Mutations in a nanobody against a HigA family antidote protein

The target is an addiction module antidote protein of the HigA family, from unclassified Candidatus Rokubacteria.

Target sequence: MKPRHPIHPGEILLEEFLRPAGLHQRQLAAKLGWTAAKLNELVKGKRGVTADSALDLAKALGTSPELWMNLQMMWDLRRAEIRRKAS

Starting nanobody, numbered sequentially rather than by an antibody scheme: QVQLVESGGGLVQAGDSLRLSCAASGRTTRIYAMGWFRQALGKEREFVAVISAGGRFTYYTDSVKGRFTISRDNAKNTVYLQMNSLKPEDTAVYYCARARRPFVENGRGEEEYNYWGQGTQVTVSS

Backbone model:
Amino acid sequence: MKPRHPIHPGEILLEEFLRPAGLHQRQLAAKLGWTAAKLNELVKGKRGVTADSALDLAKALGTSPELWMNLQMMWDLRRAEIRRKAS
Amino acid sequence: QVQLVESGGGLVQAGDSLRLSCAASGRTTRIYAMGWFRQALGKEREFVAVISAGGRFTYYTDSVKGRFTISRDNAKNTVYLQMNSLKPEDTAVYYCARARRPFVENGRGEEEYNYWGQGTQVTVSS
């Protein structure tokens, strides 16, 4: 059985797309038309994926936009669950 | 070109464990997700498990959750399937496959994979 662990979309981007391919954040930010700061915030988990960002990522990386939106949804749901337990 | 060669199959008793290996030759597989499928006699090939390029995301078909573990060693260009608590219904030819992308949110579709191994037989007797 796998523990259900929330994974921020930025972790997927960094660990599954950037690191294995040896791609630097600056290269991807340029391809996306994003500032380096926006991409870095996503990678660090400080910024979520919006629908517009999901469309940009899908185009740049050859994924569906739903991949990114589903990751964001699961992250948000898990965070809300944790907050409710802590209150 | 990449060639995928599965090994580690065999005949075992129910409750036993086996570890399948998938060695890739040729170009790297480390930037692609890798999956395992299986085909029982007279049935269509079905998805078993997938692991992302970086190894941080795994997904399993329901019937193997908690019993099977997919892993990879990118330095050896090898993917593994640890199969514990084997059942007769796990009897099948097991295939390794390389996906087209580093991460596949729904790895069940064979169309997500563009290279396939020859398969290794796993037979689980009761």
């Amino acid at each position: 059985m796998k523990p259900r662990h929330p994974i921020h979309p930025g972790e997927i981007l960094l660990e599954e797309f950037l690191r294995p391919a040896g791609l630097h954040q600056r290269q991807l930010a340029a391809k996306l038309g994003w500032t380096a700061a926006k991409l870095n915030e996503l990678v660090k988990g400080k910024r979520g994926v919006t629908a517009d960002s999901a469309l940009d990522l899908a185009k740049a990386l050859g994924t569906s936009p739903e991949l990114w939106m589903n990751l964001q949804m699961m992250w948000d749901l898990r965070r809300a669950e944790i907050r409710r337990k802590a209150s | 070109q990449v060639q995928l060669v599965e090994s580690g199959g065999g005949l075992v008793q129910a409750g036993d464990s086996l570890r399948l290996s998938c060695a890739a030759s040729g170009r790297t597989t480390r930037i692609y997700a890798m999956g395992w499928f299986r085909q029982a006699l007279g049935k269509e090939r079905e998805f078993v498990a997938v692991i992302s390029a970086g190894g941080r995301f795994t997904y399993y078909t329901d019937s193997v959750k908690g019993r099977f573990t997919i892993s990879r060693d990118n330095a050896k260009n090898t993917v593994y399937l640890q199969m514990n608590s084997l059942k007769p219904e796990d009897t099948a030819v097991y295939y390794c496959a390389r996906a087209r992308r580093p991460f596949v949110e729904n790895g069940r579709g064979e169309e997500e994979y563009n290279y396939w191994g020859q398969g290794t037989q796993v037979t689980v007797s009761s």

Every structure here, and every gain, loss or tie in binding, is computed rather than measured.

Candidate 1. The starting design is the first template, meaning the best design so far. It receives G to R at position 54 in CDR2, and P to Y at 102 and F to W at 103 in CDR3. G54 hydrogen-bonds through its backbone to target E16, P102 rests on target F17, and F103 on target I12, F17 and L67. Under these mutations, predicted binding is far worse. No reliable pose emerges. Three larger side chains may crowd the interface, but their effects cannot be separated.

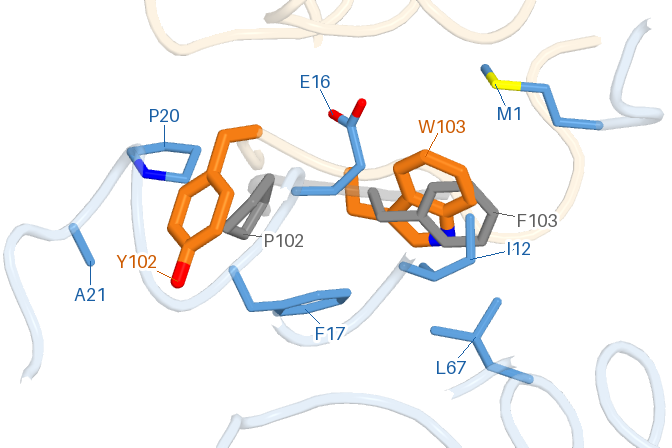
Binder F103W and P102Y near target I12, E16, F17 and L67, with old side chains gray, new ones orange and target residues blue. Only one of the repeated predictions is pictured each time, with dashes for its possible hydrogen bonds; the text counts only contacts that most of the models share.

Candidate 2. The only mutation is G to R at position 54, whose backbone bonds to target E16. This is expected to lower affinity, and the template stays. The model cannot place the complex with confidence. Although target E15 and E16 are acidic, a long, charged side chain here apparently costs more than it gains.

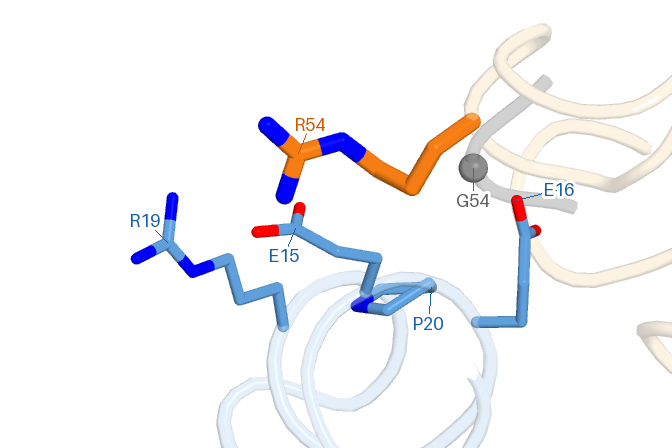
Binder G54R with target E15, E16, R19 and P20.

Candidate 3. P becomes N at position 102, where the proline lies against target F17. Under this variant, the predicted interaction is favoured, and it becomes the template. N102 keeps the F17 contact and hydrogen-bonds to the backbone of target E16, which proline, lacking a donor, cannot do. That bond plausibly explains the gain. Binder R56 also adds a salt bridge to target E15 and packing on I12 and E16, while binder S52 stops packing on E16 and F103 leaves I12.

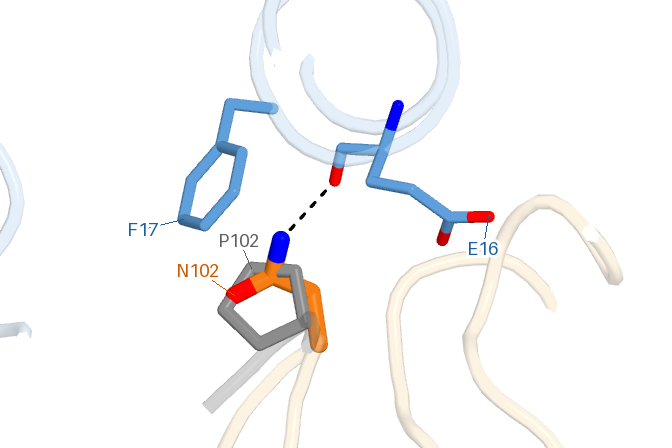
Binder P102N with target E16 and F17.

Candidate 4. The mutations are I to E at position 31 in CDR1, G to P at 54 and F to E at 103. I31 touches target P20, G54 bonds to target E16, and F103 touches target L67. In the model, this variant seems to bind far less strongly than the template. Its pose is uncertain. Putting charges against nonpolar surface could hurt, as could proline's lack of a backbone NH beside E16.

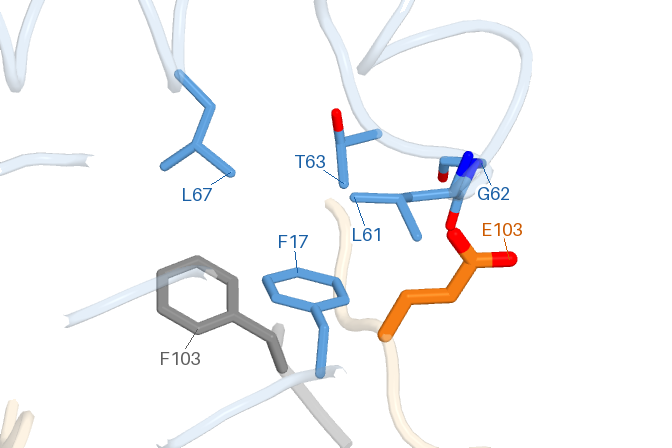
Binder F103E, laid onto the template's pose, with target F17, L61, G62, T63 and L67.

Candidate 5. G becomes L at position 54, F becomes Y at 57 and N becomes R at 102. In the template, G54 and N102 bond to target E16, N102 also touches target F17, and F57 lies on target I12 and L71. With these applied, predicted binding is sharply reduced. No dependable structure results. Losing the short amide at 102, or bringing a hydroxyl to the nonpolar patch at 57, may contribute.

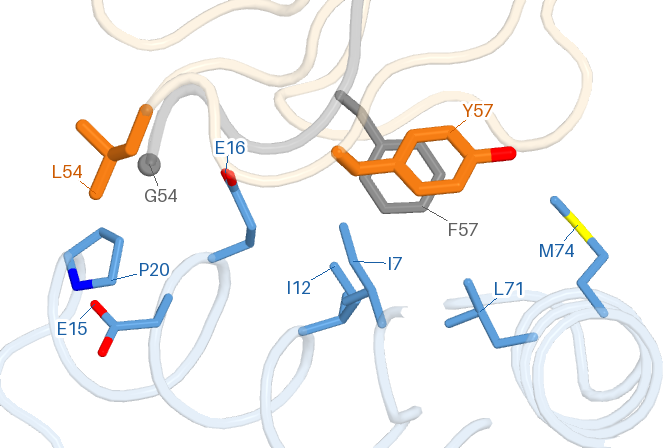
Binder F57Y and G54L with target I12, E15, E16, P20 and L71.

Candidate 6. R becomes K at position 56 and R becomes P at 101. R56 forms salt bridges with target E11 and E15, packs on I12, E15 and E16, and bonds to E16 through its backbone. R101 only grazes target L61 and G62. Under this pair, modelled binding is much worse, with no trustworthy pose. Lysine keeps the charge but lacks arginine's flat end, and proline may distort CDR3; either could be responsible.

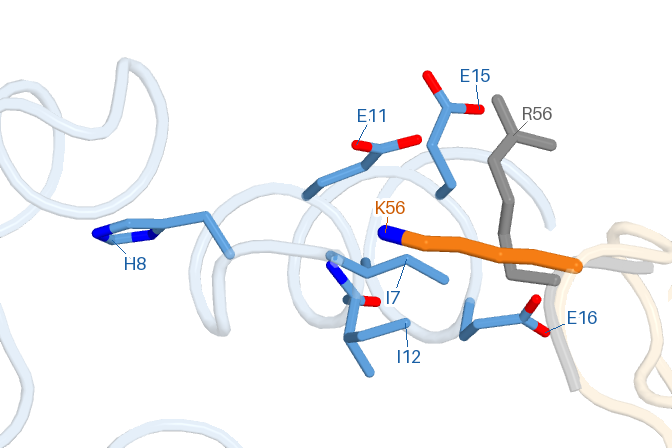
Binder R56K, laid onto the template's pose, with target E11, I12, E15 and E16.

Candidate 7. A becomes S at position 53, which packs on target P20 and bonds through its backbone to target E16. This mutation is expected to lower affinity. The pose is unresolved, so the reason is a guess: a hydroxyl may suit the nonpolar proline ring less well than a plain methyl does.

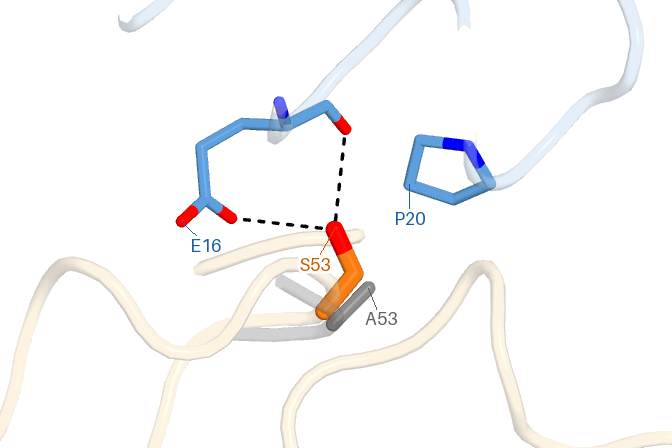
Binder A53S with target E16 and P20.

Candidate 8. R becomes N at position 56 and N becomes V at 102. R56 spans target E11, I12, E15 and E16, while N102 bonds to the E16 backbone and touches F17. Under this variant, the predicted interaction is strongly disfavoured. No convincing complex is found. Asparagine is probably too short to cover the same surface at 56, and valine has no side-chain donor.

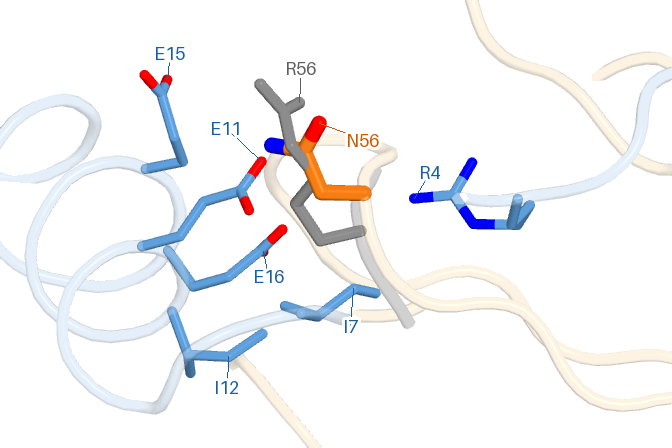
Binder R56N with target I7, E11, I12, E15 and E16.

Candidate 9. G becomes Y at position 54, the backbone partner of target E16, and F becomes V at 57, which covers target I12 and L71. By prediction, the variant binds less strongly than the template. Its placement is unreliable. Valine may leave that patch underfilled, though the tyrosine could equally be the cause.

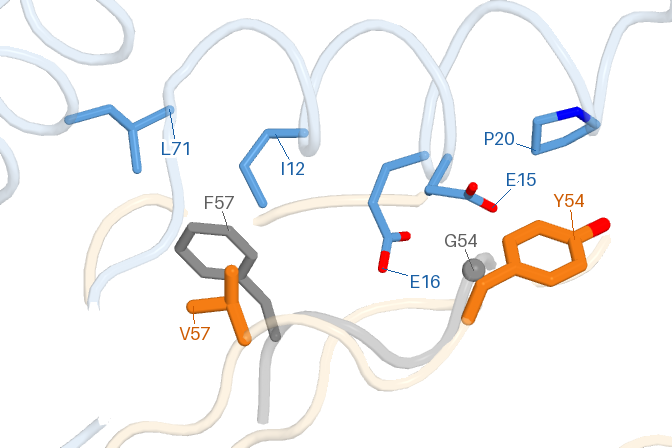
Binder G54Y and F57V with target I12, E15, E16, P20 and L71.

Candidate 10. G becomes Y at position 55 and E becomes N at 105. The G55 backbone bonds to target E16. E105 bonds to the side chain and backbone of target S64 and packs on L67. With both applied, modelled binding is reduced. N105 bonds to the backbones of target G62 and S64 and touches T63, but Y55 merely brushes E16. Binder F57 gains contact with E16 and L67, while A53 loses its E16 bond and R56 its E15 salt bridge and E16 packing. A loosened CDR2 grip probably outweighs the gains.

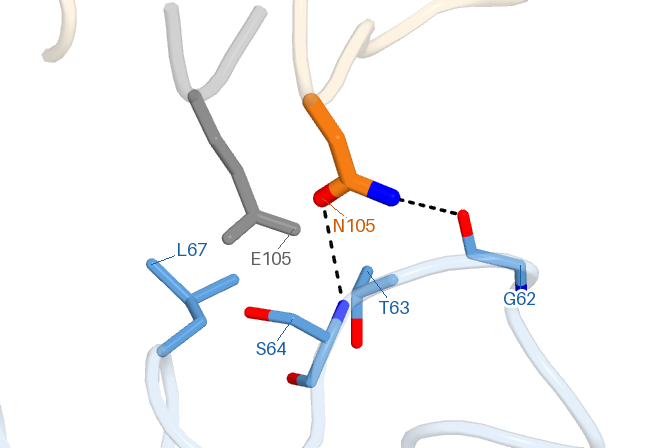
Binder E105N with target G62, T63, S64 and L67.

Candidate 11. G becomes R at position 54, which bonds to target E16, and R becomes H at 101, which skims target L61 and G62. Under these mutations, predicted binding is far worse, and no pose is credible. G54R was unfavourable alone in candidate 2, but on an earlier template, so the histidine's share is unclear.

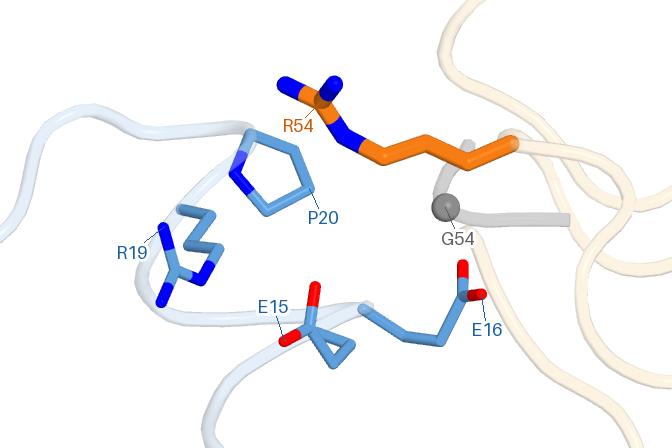
Binder G54R with target E15, E16, R19 and P20.

Candidate 12. The mutations are T to I at position 58, N to P at 102 and G to R at 109. Only N102 has steady contacts, with the target's E16 backbone and F17. The set is expected to lower affinity. P102 packs on E16 and F17 without the hydrogen bond, and I58 and R109 stay clear of the target. Binder G55 loses its E16 bond, and R56 leaves target I12. This fits candidate 3 in suggesting that the amide at 102 matters.

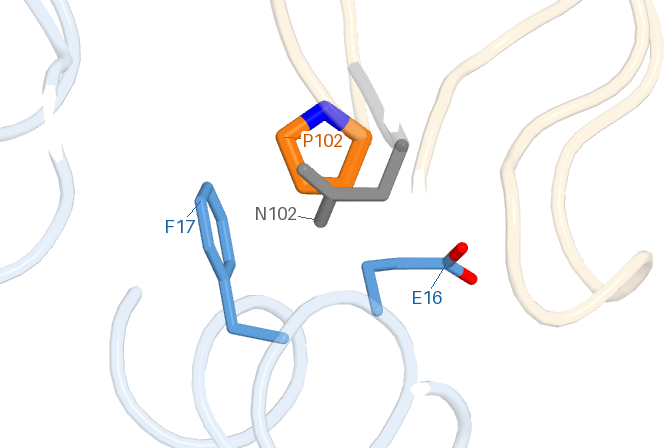
Binder N102P with target E16 and F17.

Candidate 13. G becomes I at position 54, R becomes Y at 56 and F becomes L at 103. G54 bonds to target E16, R56 reaches across target E11, I12, E15 and E16, and F103 touches target L67. Under this variant, the predicted interaction is favoured, and all three mutations enter the template. Y56 packs on target I7, E11, I12 and E16 and hydrogen-bonds to E11. I54 packs on target E15, E16 and P20, both positions keep their backbone bonds to E16, and L103 has no steady contact. Binder N102 trades F17 packing for another bond to E16, F57 exchanges L71 for E16, and I31 gains a backbone bond to P20. Broader packing may more than replace the salt bridges, though no mutation is isolated.

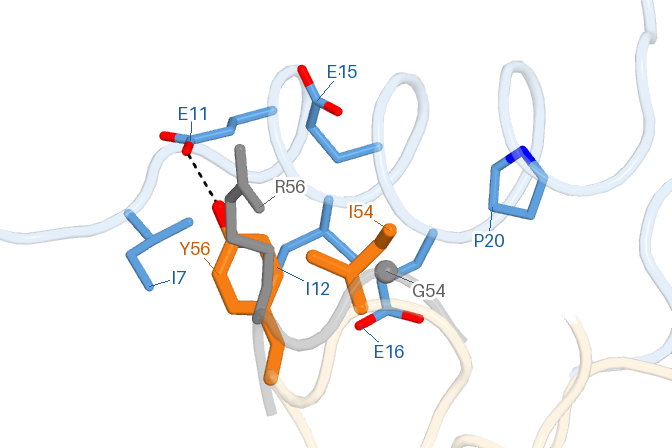
Binder R56Y and G54I with target I7, E11, I12, E15, E16 and P20.

Candidate 14. I returns to G at position 54, and T becomes I at 58. I54 packs on target E15, E16 and P20 and bonds to E16, while T58 has no steady contact. In the model, this variant seems to bind more strongly, and it becomes the template. G54 keeps the backbone bond, and I58 stays off the target. Binder I31 swaps its P20 backbone bond for packing on target A21. The contacts do not explain the gain, but the I54 packing appears dispensable.

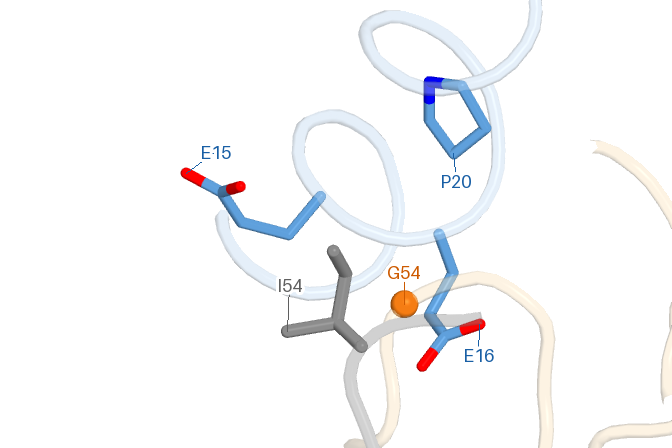
Binder I54G with target E15, E16 and P20.

Candidate 15. V becomes A at position 104, which lies on target F17 and L67. With this applied, predicted binding is roughly maintained, and the template is kept. A104 makes no lasting contact, and binder E105 loses its L67 packing and its bond to the S64 backbone. These contacts apparently contribute little in this setting.

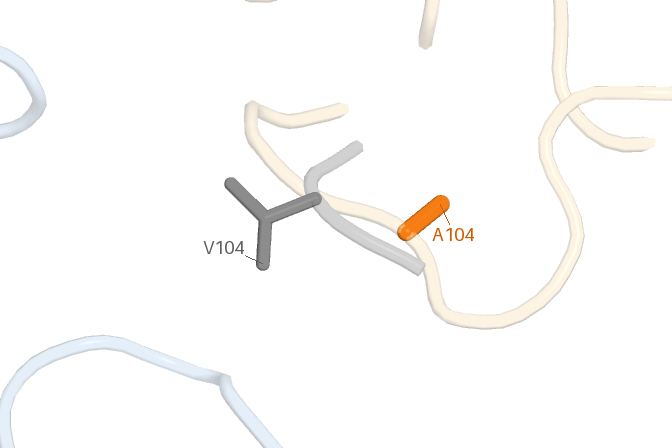
Binder V104A, with the template laid onto the new pose and no target residue close enough to draw.

Candidate 16. R becomes N at position 101 and L becomes F at 103. R101 bonds to the backbone of target G62, and L103 has no steady partner. Under this pair, modelled binding is about the same, so the template stands. The pose shifts: N101 loses contact, F103 packs on target F17 and L67, and binder V104 leaves F17. Binder N102 gives up a bond to E16 and touches P20, while R30 gains A21 and I31 trades A21 for a P20 backbone bond. Gains and losses may cancel.

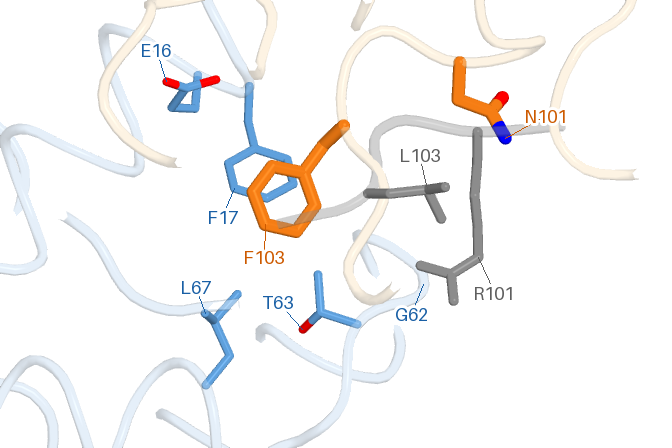
Binder L103F and R101N with target E16, F17, G62, T63 and L67.

The best design is candidate 14, which carries R56Y, T58I, P102N and F103L. It is predicted to bind far better than the start, with a confidently modelled interface.

Final sequence: QVQLVESGGGLVQAGDSLRLSCAASGRTTRIYAMGWFRQALGKEREFVAVISAGGYFIYYTDSVKGRFTISRDNAKNTVYLQMNSLKPEDTAVYYCARARRNLVENGRGEEEYNYWGQGTQVTVSS

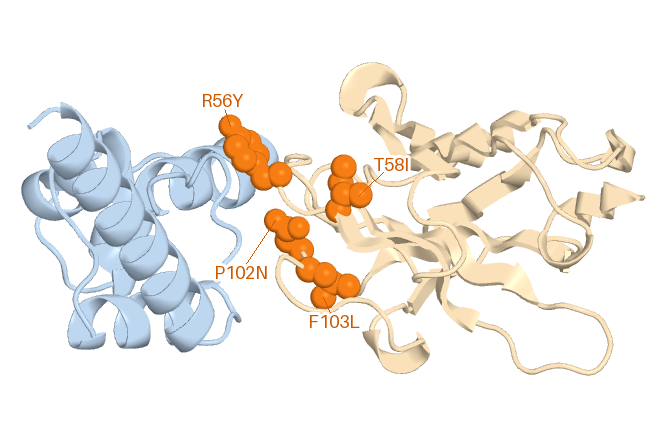
The final complex, with the target pale blue, the binder pale orange and side chains that differ from the start as orange spheres.

The predictions favour a binder built around target E16, which sits in a helix and takes hydrogen bonds from binder S52, the backbone of positions 53 to 56, and N102. A short amide at 102 is the one improvement shown in isolation. Glycine is preferred at 54 and 55, although isoleucine at 54 appears in an improved design.

Around this centre, the models favour a large, flat side chain at 56, with tyrosine covering target I7, E11, I12 and E15, so positive charge is not required. They also favour nonpolar residues: F57 on target I12 and L67, A53 on P20, and I31 on P20 and A21. The rest of CDR3 looks more forgiving. V104 meets target F17 and L67, and R101 and E105 bond to the loop at G62 and S64, yet some of these contacts can go with little predicted cost.

The clearest things to avoid are arginine at 54 and serine at 53, each unfavourable alone. Replacing N102 or F57, putting K or N at 56, and bringing acidic residues to 31 or 103 also accompany predicted losses, but only in combination with other mutations.